The target is a bacterial ribosomal protein L7/L12 C-terminal domain-containing protein.

Target sequence: MVEKKIVDPKHYGLPPRTVLIKMGQKKFIIVIKRKSRIIMKDALMILKKAEIIKTKISGASVELEITAPICSKSIKFLKENGIKILKEIQD

Starting nanobody binder, numbered sequentially along its chain: QWQLVESGGGLVQAGGSLRLSCTASGFTVSNNIVGWYRQTAGNEREWVAFIATGGYTDYADSVKGRFTISRDNAKNTVYLQMNSLKPEDTAVYYCAARSFLRGRESWGQGTPVTVSS

The two are predicted to dock like this:
């Protein structure tokens, strides 16, 4: 049975405001709930957070859950760099 | 098989500079996320910088403004230029590459850096 729980982001070296879900031992979801569009500046920050998680947990996977629209350049960037986007809302 | 070889570590006084090199074989650095990491005795490894596909870079807050990651695709090599070094930067530095398509990662052997006061 895979446990799904919100975890303390500081345990993984992330800022305290980061909403992080852990599923089992090595699957993580970064959750961003906002209305403003996700742009490249945000995508770079997401990749940085993913890299920090993967540094602490070898073999970790990191996915992204968002409620806002995301620009096409950011979608391409995240997918090219191994971040699966669970809910895409394109402009 | 993927291989990474680091070089450029050593002893340097605080305020000094070093350039680390990470040369890859078996894969192309521009097609992968390549990063630098460091570890001190008794501590967990920490991420320092990455250069992602498309050439985008980012840095840990502790090194931002002092360290620069770069890539020379012709030499299949990633560099870490470390300026304004502090004793707190003393660590073994590793490079590593991750492939999101194949789920592979490869680590170098590490290169020690000692920053003396």
């Amino acid at each position: 049975m895979v446990e799904k729980k919100i975890v303390d982001p500081k345990h993984y070296g992330l800022p305290p405001r980061t909403v992080l879900i852990k599923m089992g031992q090595k699957k993580f979801i970064i959750v961003i709930k906002r209305k403003s569009r996700i742009i490249m500046k945000d995508a770079l920050m997401i990749l940085k957070k993913a890299e920090i998680i993967k540094t602490k947990i070898s073999g970790a996977s990191v996915e992204l859950e968002i409620t806002a629209p995301i620009c096409s350049k950011s979608i391409k960037f995240l997918k090219e760099n191994g971040i699966k986007i669970l809910k895409e809302i394109q402009d | 098989q993927w291989q990474l070889v680091e070089s450029g570590g050593g002893l340097v006084q605080a305020g000094g500079s070093l350039r680390l090199s990470c040369t890859a074989s078996g894969f192309t650095v521009s097609n992968n996320i390549v990063g630098w990491y460091r570890q001190t005795a008794g501590n967990e490894r920490e991420w320092v910088a990455f250069i992602a596909t498309g050439g985008y870079t980012d840095y840990a807050d502790s090194v931002k403004g002092r360290f620069t990651i770069s890539r020379d695709n012709a030499k299949n090599t990633v560099y870490l230029q470390m300026n304004s070094l502090k004793p707190e930067d003393t660590a073994v530095y590793y490079c590593a590459a991750r492939s999101f398509l194949r789920g592979r990662e490869s680590w170098g052997q590490g290169t020690p850096v000692t920053v003396s006061s």

All structures and outcomes here are computed predictions, not measurements.

Binder Ala52, in CDR2, rests against target Phe77. Is glutamine in place of Ala52 predicted to be enhancing, neutral or detrimental for affinity?

Strongly detrimental, so the starting design remains the reference, the best so far and the basis for the next variant. No reliable binding pose emerges, perhaps because glutamine is too long for the space alanine occupies.

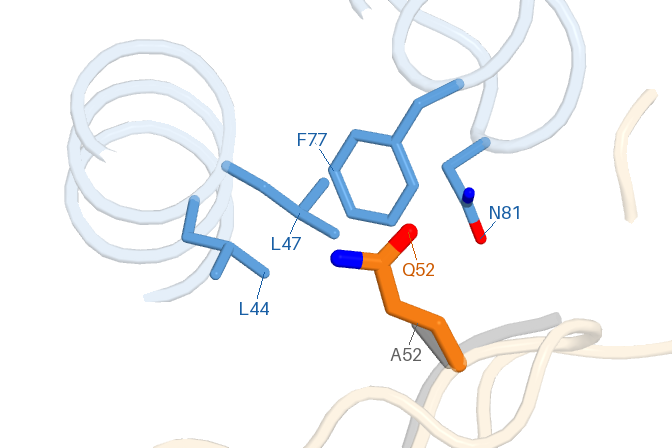
Glutamine (orange) in place of Ala52 (grey), overlaid on the reference pose near target Leu47, Phe77 and Asn81 (blue). Throughout, dashed lines are the polar contacts of just the one model drawn; a bond that most other predictions lack is treated as absent in the text.

Binder Phe50 touches target Leu47, Lys48 and Glu51, while binder Asp58 and the Tyr59 backbone meet that same lysine. Binder Arg98, in CDR3, forms a salt bridge with target Glu51 and touches Lys54. How would binding shift with leucine in place of Phe50, glutamate in place of Asp58, leucine in place of Tyr59 and asparagine in place of Arg98?

It is predicted to weaken greatly, and the reference stands. The complex cannot be modelled with confidence. Losing both aromatic packing and a salt bridge could explain this, though no single change can be blamed.

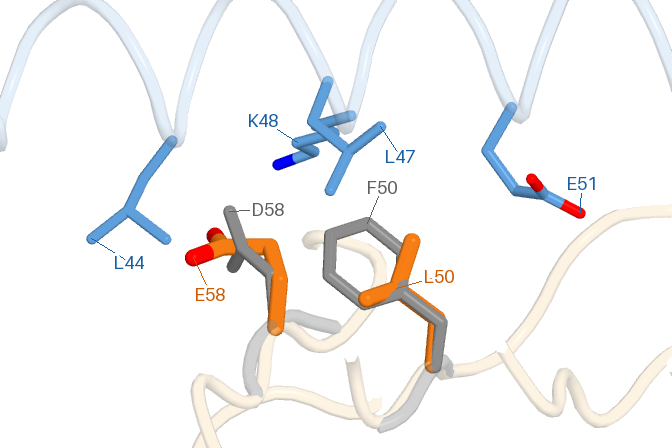
Leucine in place of Phe50 and glutamate in place of Asp58, overlaid on the reference pose near target Leu44, Leu47, Lys48 and Glu51.

Binder Tyr56, in CDR2, lies against target Met40, Leu44 and Phe77. Is complex formation favoured or disfavoured by proline in place of Tyr56?

Favoured in the prediction, and this variant becomes the reference. Proline keeps only the Phe77 contact, and binder Asp58 loses its packing against target Lys48. The contacts do not explain the gain; proline may stiffen the loop in a useful shape.

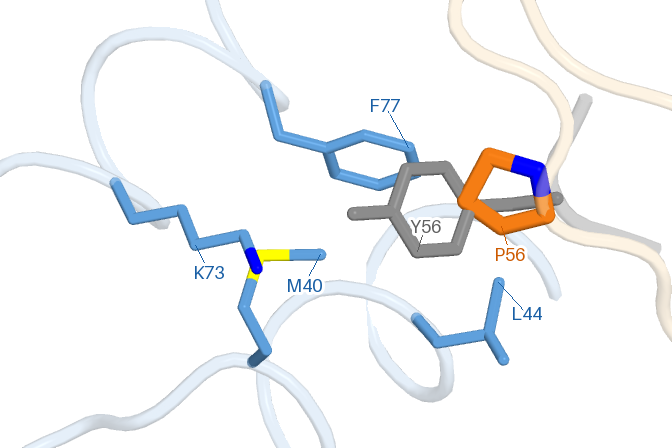
Proline in place of Tyr56, beside target Met40, Leu44, Lys73 and Phe77.

Binder Asn31, in CDR1, has no lasting contact with the target. Is threonine in place of Asn31 expected to enhance affinity, reduce it or be neutral?

Roughly neutral, and the change is not kept. Threonine does not engage the target either, which probably explains why it matters so little.

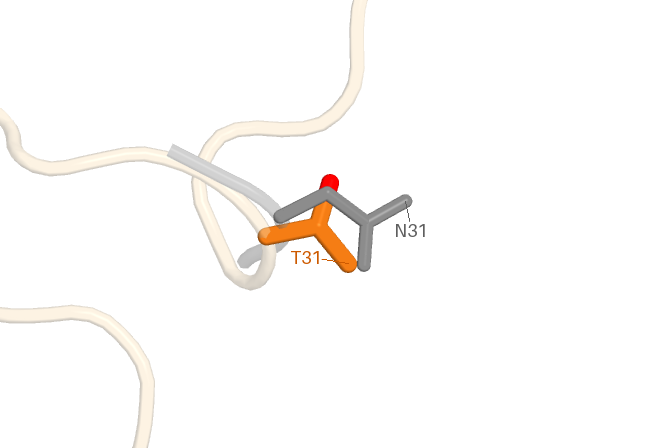
Threonine in place of Asn31, with no target residue close enough to show.

Binder Pro56 touches target Phe77, and binder Thr57 grazes target Leu44. In CDR3, Arg98 meets target Glu51 and Lys54, and Phe100 covers target Asn81 and Gly82. How would binding respond to valine in place of Pro56, leucine in place of Thr57, tyrosine in place of Arg98 and threonine in place of Phe100?

It is expected to weaken sharply, so the reference is unchanged. No convincing pose is found. Loop stiffness, a charge pair and aromatic packing may all be lost together.

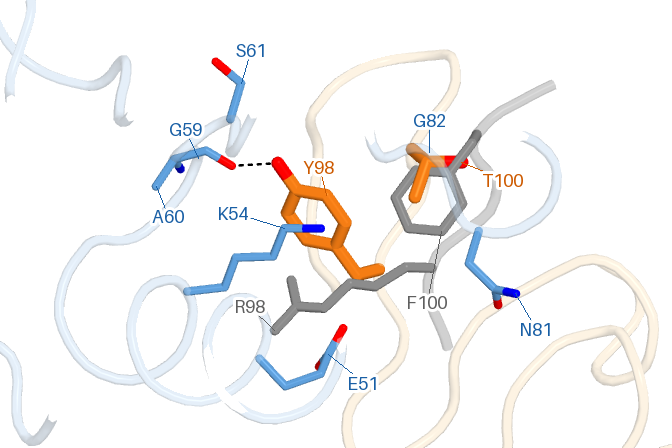
Tyrosine in place of Arg98 and threonine in place of Phe100, with target Glu51, Lys54, Asn81 and Gly82.

Binder Ile33, in CDR1, contacts target Leu47 and Glu51, and binder Thr53, in CDR2, hydrogen-bonds to target Asn81. Do lysine in place of Ile33 and tyrosine in place of Thr53 favour or disfavour the complex?

They are predicted to disfavour it heavily, and neither is kept. The lysine forms a salt bridge with target Glu51 but sits near target Lys54, while the tyrosine meets target Glu80 and retains the backbone bond to Asn81. Binder Arg98 stops packing against target Glu51 and Lys54, so crowded positive charges may outweigh the new bridge.

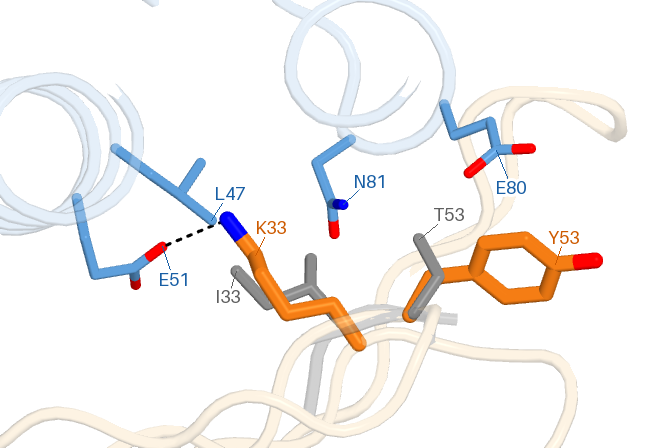
Tyrosine in place of Thr53 and lysine in place of Ile33, near target Leu47, Glu51, Glu80 and Asn81.

Binder Tyr59, in CDR2, hydrogen-bonds through its backbone to target Lys48. Is the modelled effect of phenylalanine in place of Tyr59 on affinity enhancing, neutral or detrimental?

About neutral, and tyrosine stays. The backbone bond survives, suggesting that the hydroxyl is dispensable. Elsewhere, binder Ile33 gains contact with target Asn81, and binder Arg98 loses its packing against target Glu51.

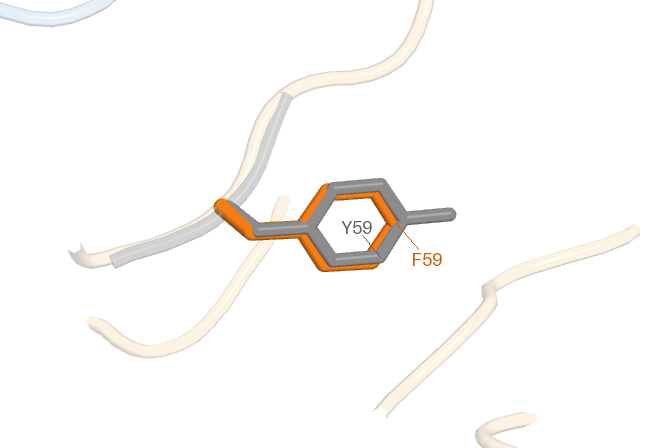
Phenylalanine in place of Tyr59, with no target residue near enough to draw.

Binder Pro56 sits against target Phe77. How would binding shift if the binder took on glycine in place of Pro56?

Predicted binding falls steeply, and proline stays. The variant has no dependable pose. Glycine removes the ring and frees the backbone, which supports the idea that proline helps by restraining CDR2.

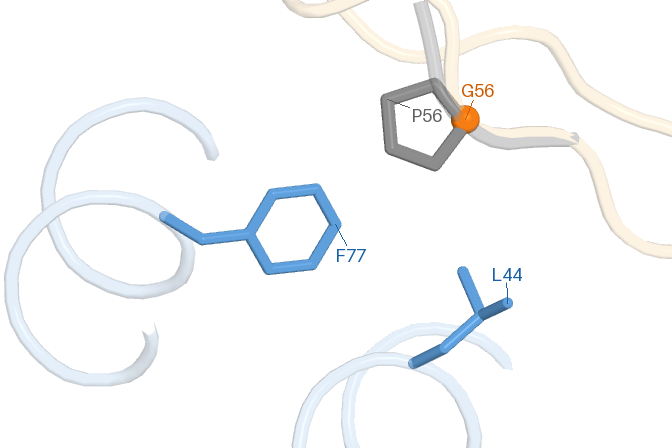
Glycine in place of Pro56, overlaid on the reference pose beside target Leu44 and Phe77.

Binder Arg98 pairs with target Glu51 and leans on Lys54, while binder Phe100 touches target Asn81 and Gly82. Is complex formation favoured or disfavoured by tyrosine in place of Arg98 and serine in place of Phe100?

Greatly disfavoured, as computed, so the reference holds. Tyrosine only brushes target Glu51, and serine reaches only target Gly82. Binder Ile33 gains contact with target Asn81, and binder Glu105 hydrogen-bonds to target Ser58, but these apparently cannot replace the lost salt bridge and packing.

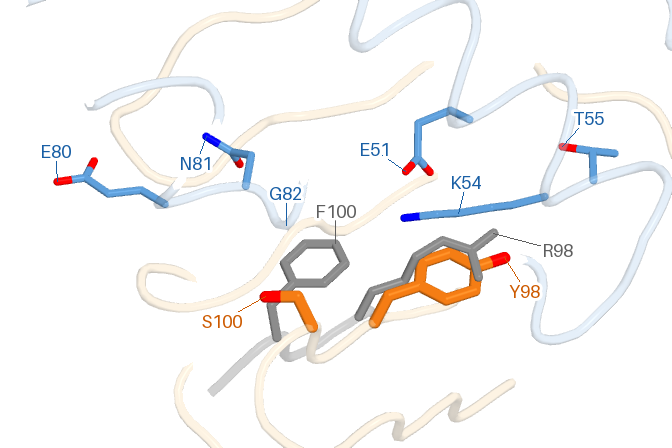
Tyrosine in place of Arg98 and serine in place of Phe100, with target Glu51, Lys54, Asn81 and Gly82.

In the binder's CDR2, Phe50 spans target Leu44, Leu47, Lys48 and Glu51; Ala52 meets target Phe77; Thr57 skims target Leu44; and the Tyr59 backbone bonds to target Lys48. Are valine in place of Phe50, histidine in place of Ala52, arginine in place of Thr57 and glutamate in place of Tyr59 together enhancing, neutral or detrimental?

Highly detrimental to predicted affinity, and none is carried forward. The binder cannot be placed reliably. Shrinking position 50 may leave a gap and enlarging position 52 may cause crowding, although the four effects cannot be separated.

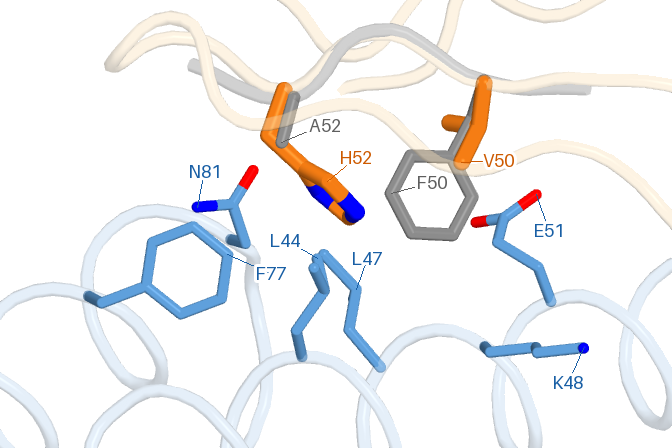
Valine in place of Phe50 and histidine in place of Ala52, overlaid on the reference pose near target Leu44, Leu47, Lys48, Glu51 and Phe77.

Binder Thr53 hydrogen-bonds to target Asn81 through both side chain and backbone, and binder Asp58 touches target Leu44. What would happen to binding with isoleucine in place of Thr53 and glutamate in place of Asp58?

It is predicted to strengthen, making this the new reference. Isoleucine keeps the backbone bond and lies against target Glu80 and Asn81, while glutamate reaches target Lys48 as well as Leu44. Binder Ile33 and Pro56 gain contacts with target Asn81 and Leu44, respectively. Broader packing and a longer acid near the lysine may both contribute.

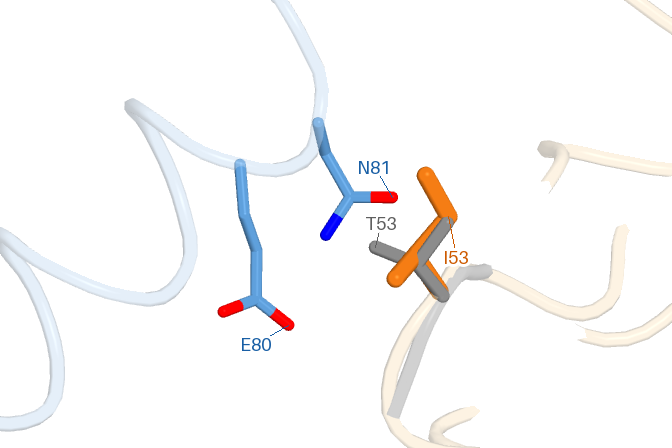
Isoleucine in place of Thr53, beside target Glu80 and Asn81.

Binder Ser99, in CDR3, makes no consistent contact with the target. Does asparagine in place of Ser99 favour or disfavour the complex?

Neither; predicted formation is essentially unaffected, and serine stays. Asparagine also finds no steady partner, so this side chain probably lies outside the interface.

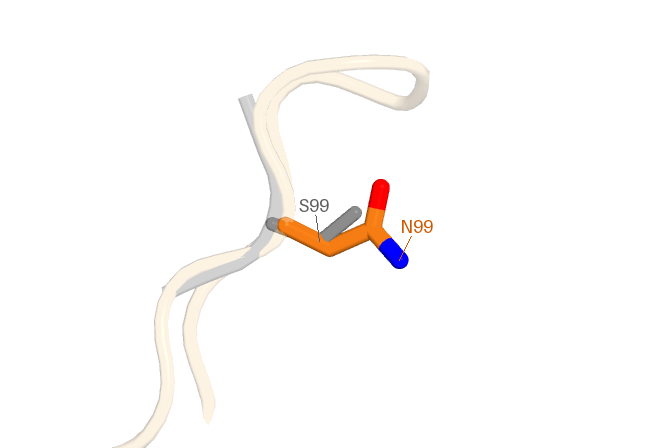
Asparagine in place of Ser99, with no target residue close enough to appear.

Binder Ile53 rests on target Glu80 and Asn81, and binder Phe100 on target Asn81 and Gly82. Is aspartate in place of Ile53, together with leucine in place of Phe100, enhancing, neutral or detrimental for computed affinity?

Severely detrimental, leaving the reference as it is. Aspartate keeps the backbone bond to target Asn81 but brings a negative charge close to target Glu80. Leucine preserves the phenylalanine's contacts and adds Glu80, so repulsion is the likelier cause, though neither change is tested alone.

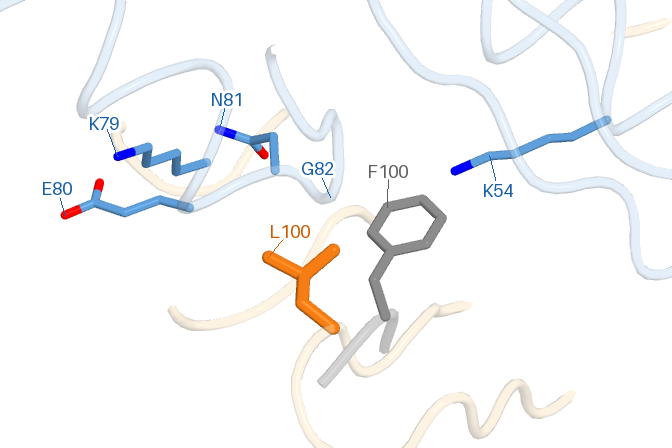
Leucine in place of Phe100, near target Glu80, Asn81 and Gly82.

Binder Gly103, in CDR3, has no regular partner on the target. How would binding shift with asparagine in place of Gly103?

It is expected to stay about level, and the reference keeps glycine. The added side chain forms no stable target contact, and the loop seems to have room for it.

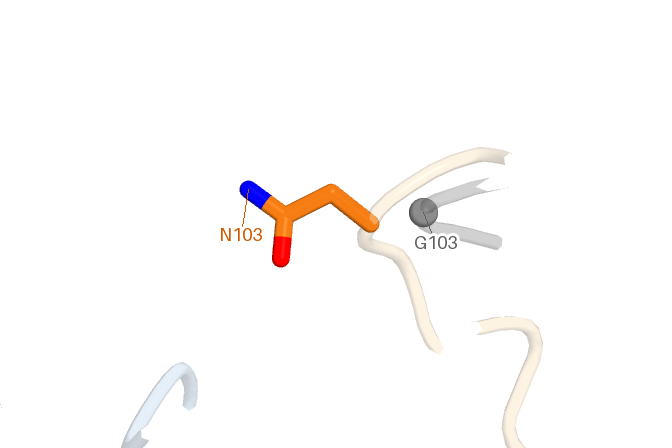
Asparagine in place of Gly103, with no target residue within drawing range.

Binder Phe100 contacts target Asn81 and Gly82, whereas Val34 in CDR1 and Leu101 and Gly103 in CDR3 make no lasting target contact. Is the complex favoured or disfavoured by isoleucine in place of Val34, isoleucine in place of Phe100, alanine in place of Leu101 and asparagine in place of Gly103?

Favoured, according to the prediction, and all four changes enter the reference. Ile100 touches the same target residues, the other three still have no steady partner, and binder Ile33 loses target Leu47. These contacts leave the gain unexplained. Since Asn103 alone is neutral, a better fit at position 100 or an indirect effect on loop shape seems plausible.

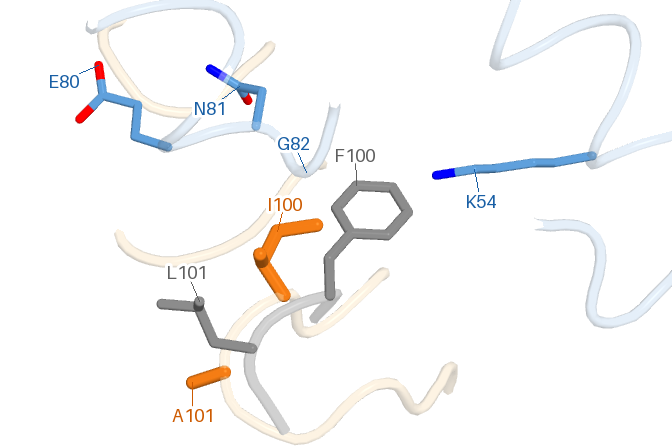
Isoleucine in place of Phe100 and alanine in place of Leu101, with target Lys54, Glu80, Asn81 and Gly82.

Binder Ile53 contacts target Glu80 and Asn81, and binder Glu58 lies along target Leu44 and Lys48. Would aspartate in place of both Ile53 and Glu58 be enhancing, neutral or detrimental?

Very detrimental to modelled affinity, so both are discarded. Asp53 retains only the backbone bond to target Asn81, and Asp58 scarcely reaches target Leu44 and Lys48. Binder framework residues Tyr37 and Trp47 lose packing against target Glu51, and Trp47 against target Thr55, although binder Glu105 gains a hydrogen bond to target Ser58. The short acids probably seat the binder less snugly.

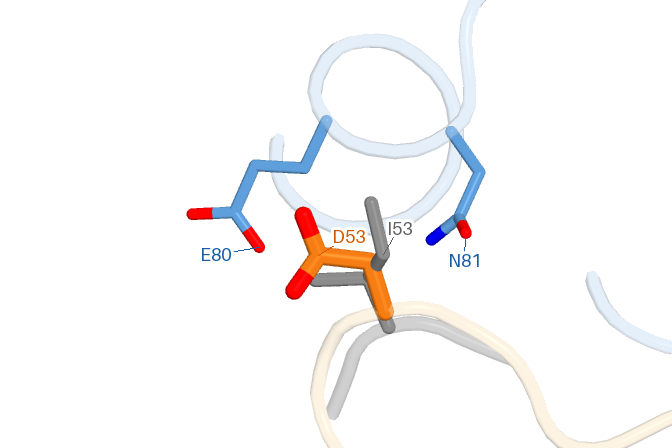
Aspartate in place of Ile53, beside target Glu80 and Asn81.

Binder Glu58 meets target Leu44 and Lys48, and binder Ile100 meets target Asn81 and Gly82. How would binding move with arginine in place of Glu58 and asparagine in place of Ile100?

It is predicted to weaken, and the reference is retained. Arginine touches only target Leu44, which binder Phe50 no longer packs against, and asparagine trades packing for a hydrogen bond to the backbone of target Glu80. Reversing the charge near target Lys48, losing a nonpolar contact, or both may be responsible.

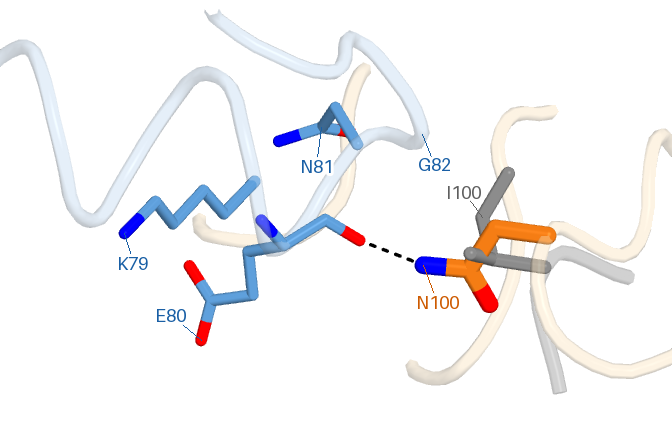
Asparagine in place of Ile100, near target Lys79, Glu80, Asn81 and Gly82.

The best design overall is the last reference, which carries Ile34, Ile53, Pro56, Glu58, Ile100, Ala101 and Asn103. Its interface is modelled with confidence, and it is predicted to bind far better than the starting design.

Final sequence: QWQLVESGGGLVQAGGSLRLSCTASGFTVSNNIIGWYRQTAGNEREWVAFIAIGGPTEYADSVKGRFTISRDNAKNTVYLQMNSLKPEDTAVYYCAARSIARNRESWGQGTPVTVSS

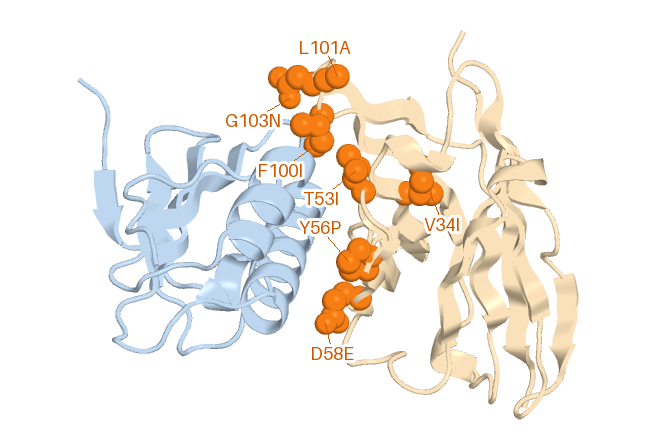
The final complex, with the target pale blue, the binder pale orange and side chains that differ from the start as orange spheres.

Against this target, the predictions favour nonpolar packing supported by well-placed charges. Along the target helix from Leu44 to Lys56, the binder presents aromatic Tyr37, Trp47 and Phe50, while its Arg98, Asp61 and Glu44 pair with target Glu51, Lys48 and Lys56, respectively. Of these binder residues, only Phe50 and Arg98 are ever replaced, always alongside other changes and always with a large predicted loss.

Near target Phe77, the predictions favour a small residue at binder position 52 and a rigid proline at 56. Changes made in combination point to nonpolar isoleucine at binder positions 53 and 100, around target Asn81, and to glutamate at 58, reaching target Lys48. The binder changes to avoid appear to be bulk at 52, glycine at 56, an acid at 53, a positive charge at 33 or 58, and small polar residues at 100.